# A nanobody against an archaeal dinitrogenase iron-molybdenum cofactor protein

The binder covers an exposed strand, a neighbouring loop and one side of a helix on its target, a protein from Candidatus Bathyarchaeota archaeon annotated as dinitrogenase iron-molybdenum cofactor. All structures and binding outcomes here are computed predictions, not measurements.

Target sequence: MGKKSLKIAVATVGNRGLEDEASPYFGKTKTFTIVTVTNGEIKDVKILQNPAATYEQGAGPVAVQLLAKEGVNLAVGGEIGPGASTLLDQHKIRHITAKPHTKVSEIVKKLLKEGIAST

Starting nanobody: QVQLQESGGGLVQAGGSLRLSCAASGSSIRILIMGWYRQAPGKEREFVATISRSGSTNYADSVKGRFTISRDNAKNTVYLQMNSLKPEDTAVYYCAVVGRNLRLAPDFYIYWGQGTQVTVSS

This is the structural model for those sequences.
Amino acid sequence: MGKKSLKIAVATVGNRGLEDEASPYFGKTKTFTIVTVTNGEIKDVKILQNPAATYEQGAGPVAVQLLAKEGVNLAVGGEIGPGASTLLDQHKIRHITAKPHTKVSEIVKKLLKEGIAST
Amino acid sequence: QVQLQESGGGLVQAGGSLRLSCAASGSSIRILIMGWYRQAPGKEREFVATISRSGSTNYADSVKGRFTISRDNAKNTVYLQMNSLKPEDTAVYYCAVVGRNLRLAPDFYIYWGQGTQVTVSS
């Protein structure tokens, strides 16, 4: 049997892993919490510091490049601007929004349930 | 339910070493990811290290090269070897476990230990 693997990046406000909260912003978020799911089961949780968090301009492209380099399949954020959205599409990274301050664990649980039903 | 028991904390001089361990016990739980977080006075709890069931590791930048996480899957025990300790490593260290309850709905849960104090003096 082949394994279905999905690497999900959630734009997050801190360093609390699965207990962390979705950021209201994508490009200038402090961190990305990267959750790897294989066959519907969490296999890894990694936290990336976002170098663009302090940028005045150009945070979106830097954040997208960071996620592309990490091999992310799905980006989740509170607000993903049109520039960042276009760049995510160009890198073949799917993207959705999540209500700011929603816990990463709840986002992942919802995605696992919907992923079985949505495609 | 999962019970987590940390051990190995204490007082050590800068440059010293400590080894933390955390044993997870409980019935009907598949342990997926084990890790360590820490909380210094006046700060948020922050990620230190995680290790997956297959042995893949992730570290906070501040501890890379100094700390090593490992696990024994047969004993459901995770370890943190802390070398070259610095005063800024002073914190309560919490064991964290992501587990799946095999008897309940197919969800995952995050379990936390009570914490063990690490104090690094200059």
């Amino acid at each position: 049997m082949g394994k279905k693997s999905l690497k999900i990046a959630v734009a997050t406000v801190g360093n609390r892993g699965l207990e962390d909260e979705a950021s209201p912003y994508f490009g200038k978020t402090k961190t990305f919490t990267i959750v790897t799911v294989t066959n519907g089961e969490i296999k890894d949780v990694k936290i990336l510091q976002n170098p663009a968090a302090t940028y005045e301009q150009g945070a979106g492209p830097v954040a997208v490049q960071l996620l592309a380099k990490e091999g992310v399949n799905l980006a989740v954020g509170g607000e993903i601007g049109p520039g960042a959205s276009t760049l995510l599409d160009q890198h073949k990274i799917r993207h959705i929004t999540a209500k700011p301050h929603t816990k990463v664990s709840e986002i992942v649980k919802k995605l696992l349930k919907e992923g079985i039903a949505s495609t | 339910q999962v019970q987590l028991q940390e051990s190995g904390g204490g007082l050590v001089q800068a440059g010293g070493s400590l080894r933390l361990s955390c044993a997870a016990s409980g019935s009907s739980i598949r342990i997926l990811i084990m890790g360590w977080y820490r909380q210094a006075p006046g700060k948020e709890r922050e990620f230190v290290a995680t290790i997956s069931r297959s042995g893949s590791t992730n570290y906070a930048d501040s501890v890379k090269g100094r700390f090593t996480i490992s696990r024994d899957n047969a004993k459901n025990t995770v370890y943190l070897q802390m070398n070259s300790l610095k005063p800024e490593d002073t914190a309560v260290y919490y064991c964290a476990v992501v587990g799946r309850n095999l008897r309940l709905a197919p969800d995952f849960y995050i379990y936390w230990g009570q914490g063990t104090q690490v104090t690094v003096s200059s």

Numbering runs sequentially along each chain, without an antibody scheme. The target's strand includes E41 to I47, the loop N15 to E19, and the helix S105 to L112. All substitutions are in the binder, and each mutant is built on and compared with the current lead, initially the starting nanobody.

## The target's strand and helix

Q: Is predicted binding preserved, improved or reduced following I33Q in CDR1?

A: Greatly reduced. The binder's I33 lies against the target's I42, K43, D44 and V45, whereas the mutant has no reliable docked position. Glutamine's polar amide probably suits this patch poorly, since much of it is hydrocarbon despite the charged residues.

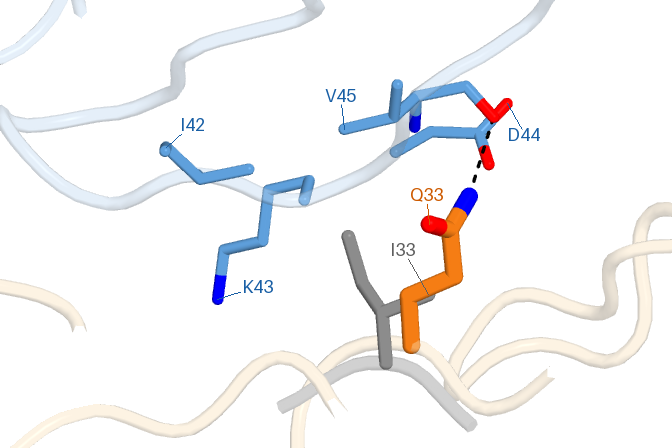
I33Q beside target I42, K43, D44 and V45, with the old side chain gray, the new one orange and target residues blue. These views use one predicted model apiece and draw its polar contacts as dashes; only those that persist from model to model count as bonds in the text.

Q: Does R100H in CDR3 push the predicted affinity up or down?

A: Far down. The binder's R100 forms a salt bridge with the target's E41, and with histidine the complex cannot be modelled with confidence. Shorter and mostly uncharged, histidine may be a poor partner for that acid.

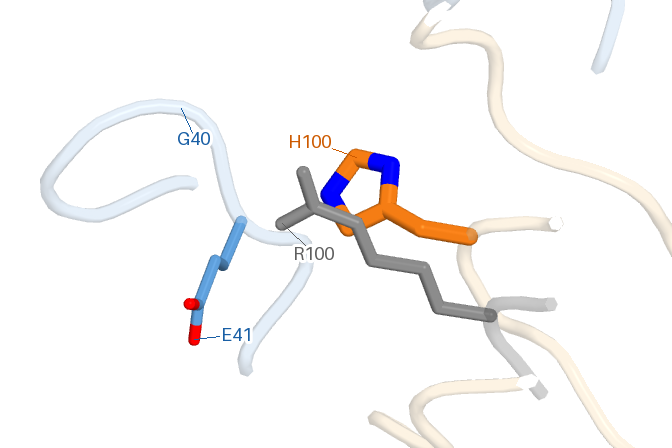
R100H with target G40 and E41.

Q: After F108W in CDR3, is the binder expected to attach better than before?

A: No, much less well. The binder's F108 nestles against the target's I42, S105, V108 and K109, and makes a backbone hydrogen bond with that lysine. Tryptophan yields no dependable pose, perhaps because its double ring is too large for the space between strand and helix.

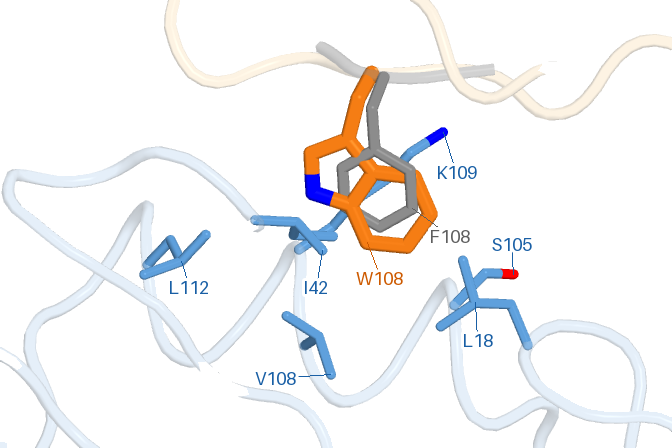
F108W with target L18, I42, S105, V108, K109 and L112.

Q: Can I combine I29L and I33F in CDR1 without worrying about losing binding?

A: No, predicted binding drops sharply. The binder's I29 has no lasting target contact, while I33 rests on the strand, and the mutant's placement is uncertain. Crowding by the phenyl ring is plausible, but the two substitutions cannot be separated.

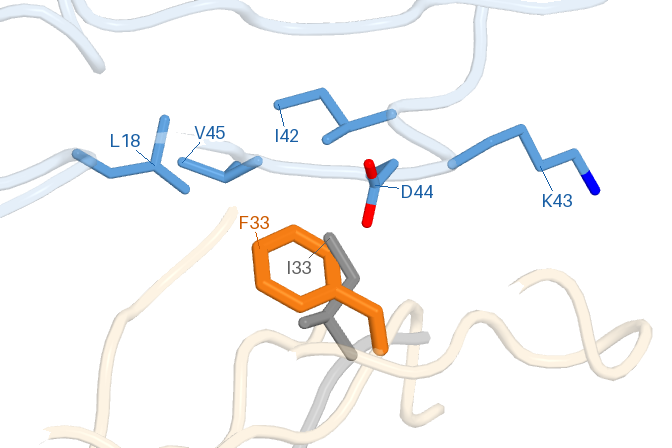
I33F with target L18, I42, K43, D44 and V45.

Q: If the I33R mutant were made, would it lose grip on the target?

A: Yes, its modelled grip loosens greatly, and no convincing complex emerges. Arginine could in principle pair with the target's D44, but it also brings positive charge near K43. Together with glutamine, it suggests that this position prefers a compact, nonpolar side chain.

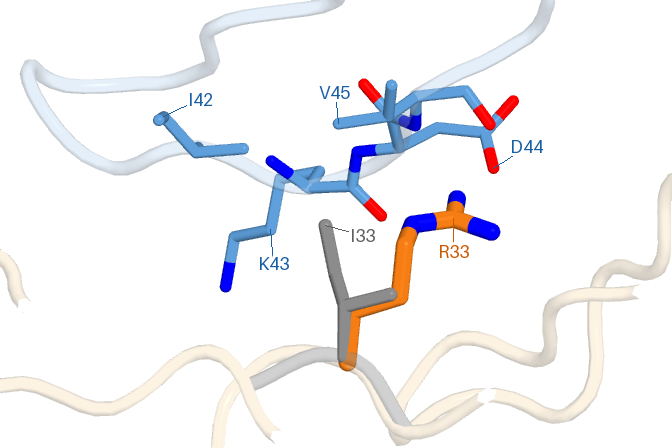
I33R laid onto the earlier design's pose, with target I42, K43, D44 and V45.

## CDR3 beside the helix

Q: Is predicted binding preserved, improved or reduced following Y109D?

A: Greatly improved. The binder's Y109 makes no consistent contact, whereas aspartate forms a salt bridge with the target's K109. An acid beside this helix lysine probably adds attraction without disturbing the packing of the binder's F108. This mutant becomes the current lead.

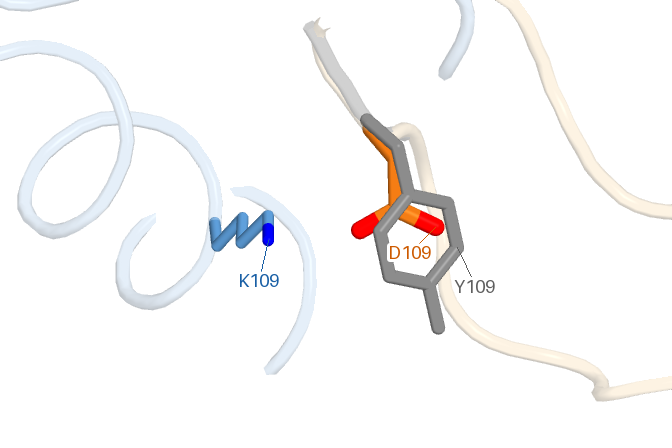
Y109D with target K109.

## The CDR loops along the strand

Q: Do I33V in CDR1 and S56T in CDR2 together move the predicted affinity up or down?

A: Up. In the current lead, I33 touches the target's I42, K43 and D44, while valine touches only D44. Binder position 56 just grazes D44 as either serine or threonine. These contacts do not explain the gain, and neither substitution can claim it alone. Both are carried forward.

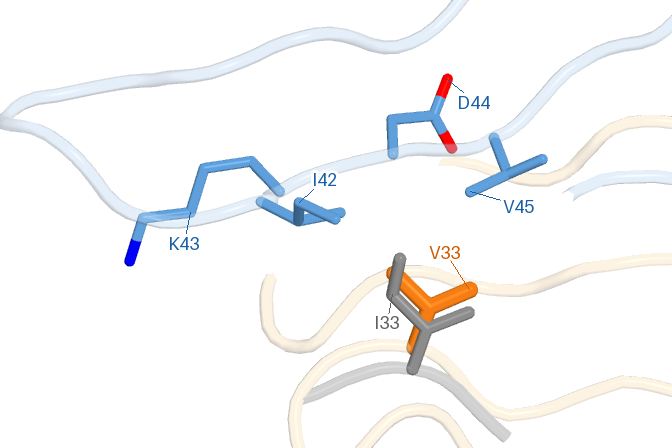
I33V with target I42, K43, D44 and V45.

Q: With S28G and L32N in CDR1 and L104R in CDR3, is the binder expected to attach better?

A: Yes, it attaches better in the prediction. The binder's L32 merely leans on the target's E41, whereas asparagine hydrogen-bonds to E41 and to the backbone of I42. An amide suits such an exposed strand edge, though the credit belongs to the trio. Binder positions 28 and 104 have no regular target contact before or after.

Nearby, the binder's V33 gains contact with the target's I42 and K43, and its V98 with I42. The binder's Y37 leaves the target's R16, and its D109 loses the salt bridge to K109, so that pairing appears dispensable here. All three substitutions join the current lead.

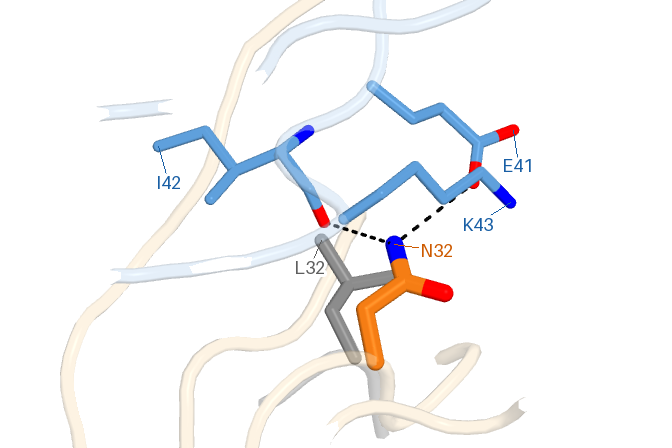
L32N with target E41, I42 and K43.

Q: Can I order N58M in CDR2 and expect to keep binding?

A: No, predicted binding falls steeply. The binder's N58 hydrogen-bonds to the target's D44 and the backbone of V45, and rests against K46. Methionine cannot reproduce the amide's hydrogen bonds, which may be why the mutant finds no settled pose.

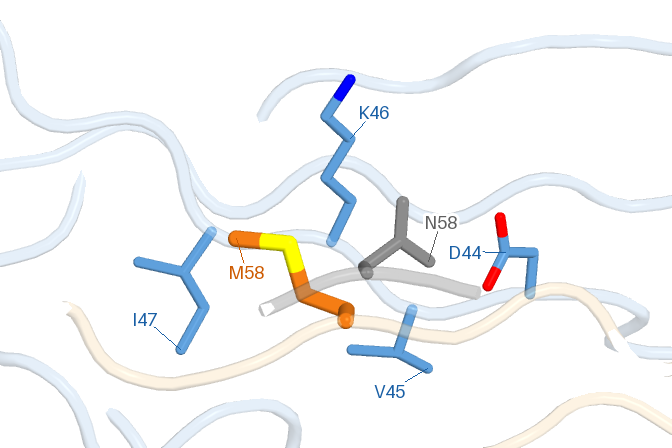
N58M with target D44, V45, K46 and I47.

Q: Would the R100K mutant lose grip on the target?

A: No, its predicted grip stays about the same. In the current lead, R100 lies against the target's E41 without a salt bridge, and lysine does likewise. Given the histidine result, a long, positive side chain seems to be what matters. The current lead keeps arginine.

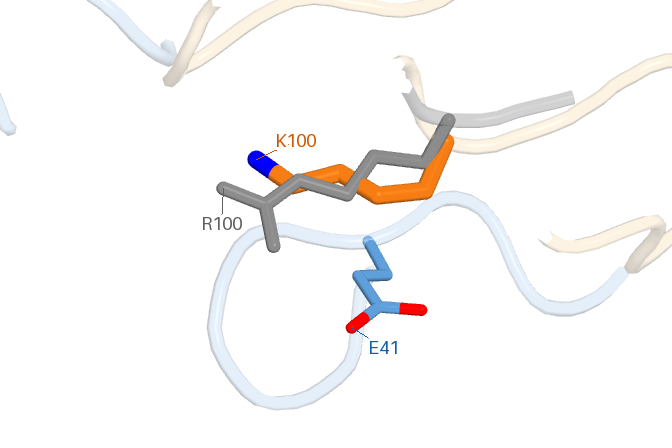
R100K with target E41.

## The packing around the target's I42

Q: Is predicted binding preserved, improved or reduced following N32S, T56V and F108T together?

A: Greatly reduced, with no trustworthy pose. The mutant gives up the N32 amide that bonds to the target's E41 and I42, and the F108 ring that covers I42 and the helix, now including L112. The binder's T56 only brushes D44. Serine may be too short and threonine too small to fill in, but the blame cannot be divided.

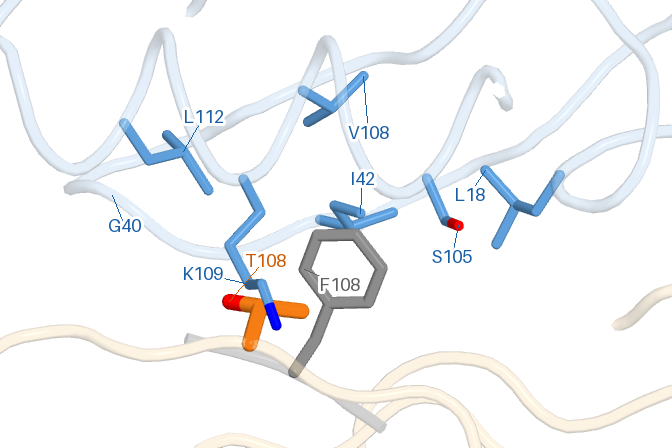
F108T with target L18, G40, I42, S105, V108, K109 and L112.

Q: Which way do V33I and R104L, both returns to starting residues, push the predicted affinity?

A: Down. Isoleucine touches the same target residues as valine now does, I42 through V45, and binder position 104 still makes no stable contact. The binder's V98 loses the target's I42, while its Y37 regains R16. The extra methyl group may shift the packing, but the loss could also come from R104L. The current lead stands.

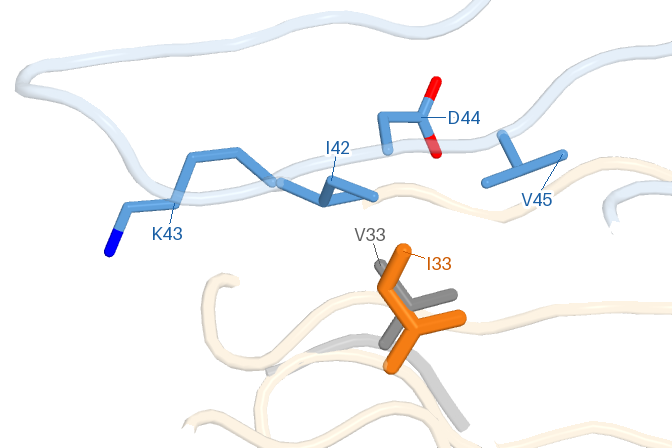
V33I with target I42, K43, D44 and V45.

Q: After V33I and D107Y, is the binder expected to attach better than before?

A: No, far less well. In CDR3 of the current lead, D107 forms a salt bridge with the target's K109, whereas tyrosine only skims the target's K113. Isoleucine keeps valine's partners, and again the binder's V98 loses I42 while its Y37 gains R16. The missing charge pair may explain why this drop exceeds the previous one, although D107Y is not tested alone.

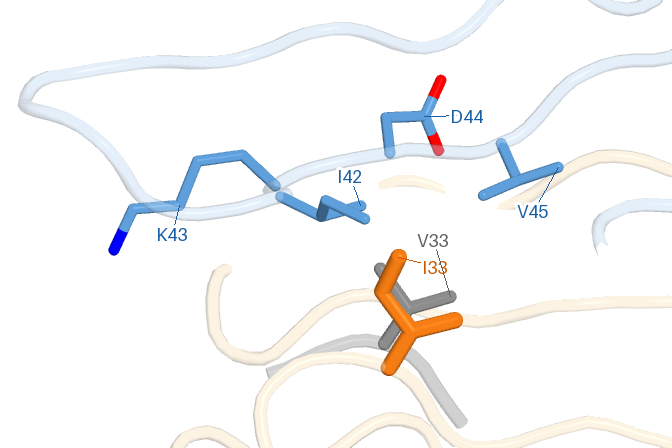
V33I with target I42, K43, D44 and V45.

Q: Can I order N32H, S52A and F108T together without risking binding?

A: No, predicted binding drops heavily, and the pose becomes unreliable. The binder's S52, in CDR2, has only glancing contact with the target's K43 and D44. Replacing the hydrogen-bonding N32 or the well-packed F108 seems the likelier cause, but no substitution is isolated.

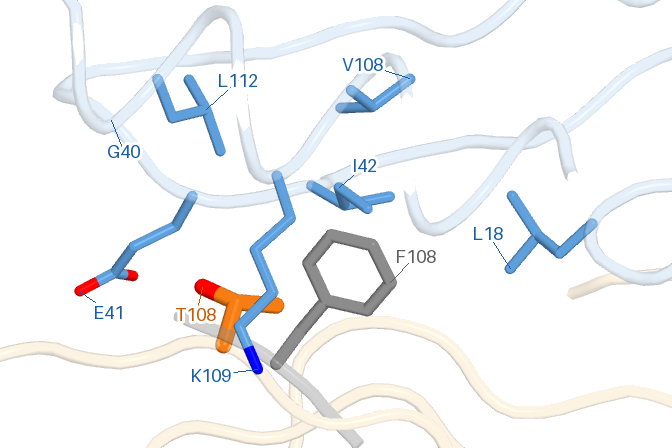
F108T with target L18, G40, E41, I42, V108, K109 and L112.

Q: If the F108Y mutant were made, would it lose grip on the target?

A: Yes, its modelled grip loosens greatly. Tyrosine still contacts the target's I42, V108, K109 and L112, keeps the backbone bond to K109, and adds a hydrogen bond to the backbone of S105. The binder's V33, however, loses the target's V45. The contacts hardly explain so large a fall; the hydroxyl may be costly to accommodate in a snug, mostly nonpolar site.

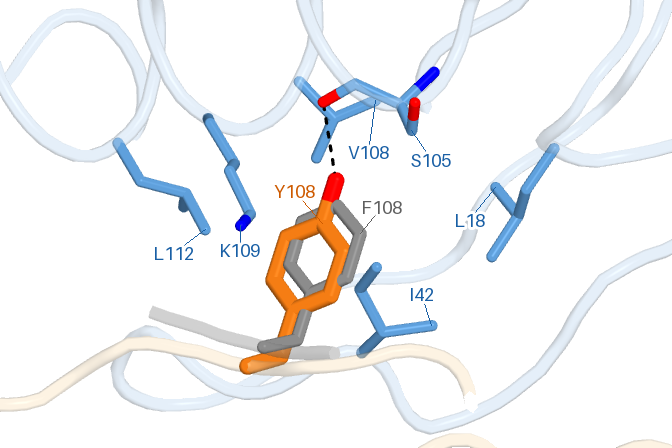
F108Y with target L18, I42, S105, V108, K109 and L112.

## What this target wants from a binder

The best design overall carries S28G, L32N, I33V, S56T, L104R and Y109D. It is predicted to bind far better than the start, with a confidently modelled interface.

Final nanobody: QVQLQESGGGLVQAGGSLRLSCAASGSGIRINVMGWYRQAPGKEREFVATISRSGTTNYADSVKGRFTISRDNAKNTVYLQMNSLKPEDTAVYYCAVVGRNLRRAPDFDIYWGQGTQVTVSS

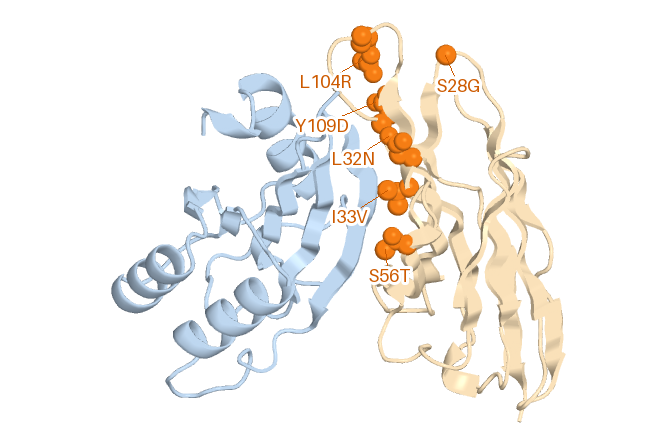
The final complex, with the target pale blue, the binder pale orange and side chains that differ from the start as orange spheres.

The predictions favor a close nonpolar fit around the target's I42, with phenylalanine at binder position 108 and a small branched residue at 33, valine in the best design. Along the strand, they favor the hydrogen-bonding N58 and, with less direct evidence, N32, plus arginine or lysine at 100 near the target's E41.

Near the target's K109 they favor acids. Aspartate at binder position 109 gives the largest predicted gain, although D107 holds the final salt bridge. Other contacts are untested, including the binder's R30 with E41, T50 with V45, and framework E44, F47 and W112 with the target's loop.

The predictions argue against long polar or bulky residues at binder position 33, histidine at 100, methionine at 58 and removing the acid at 107. Every mutant that replaces F108 fares far worse, even with another aromatic ring.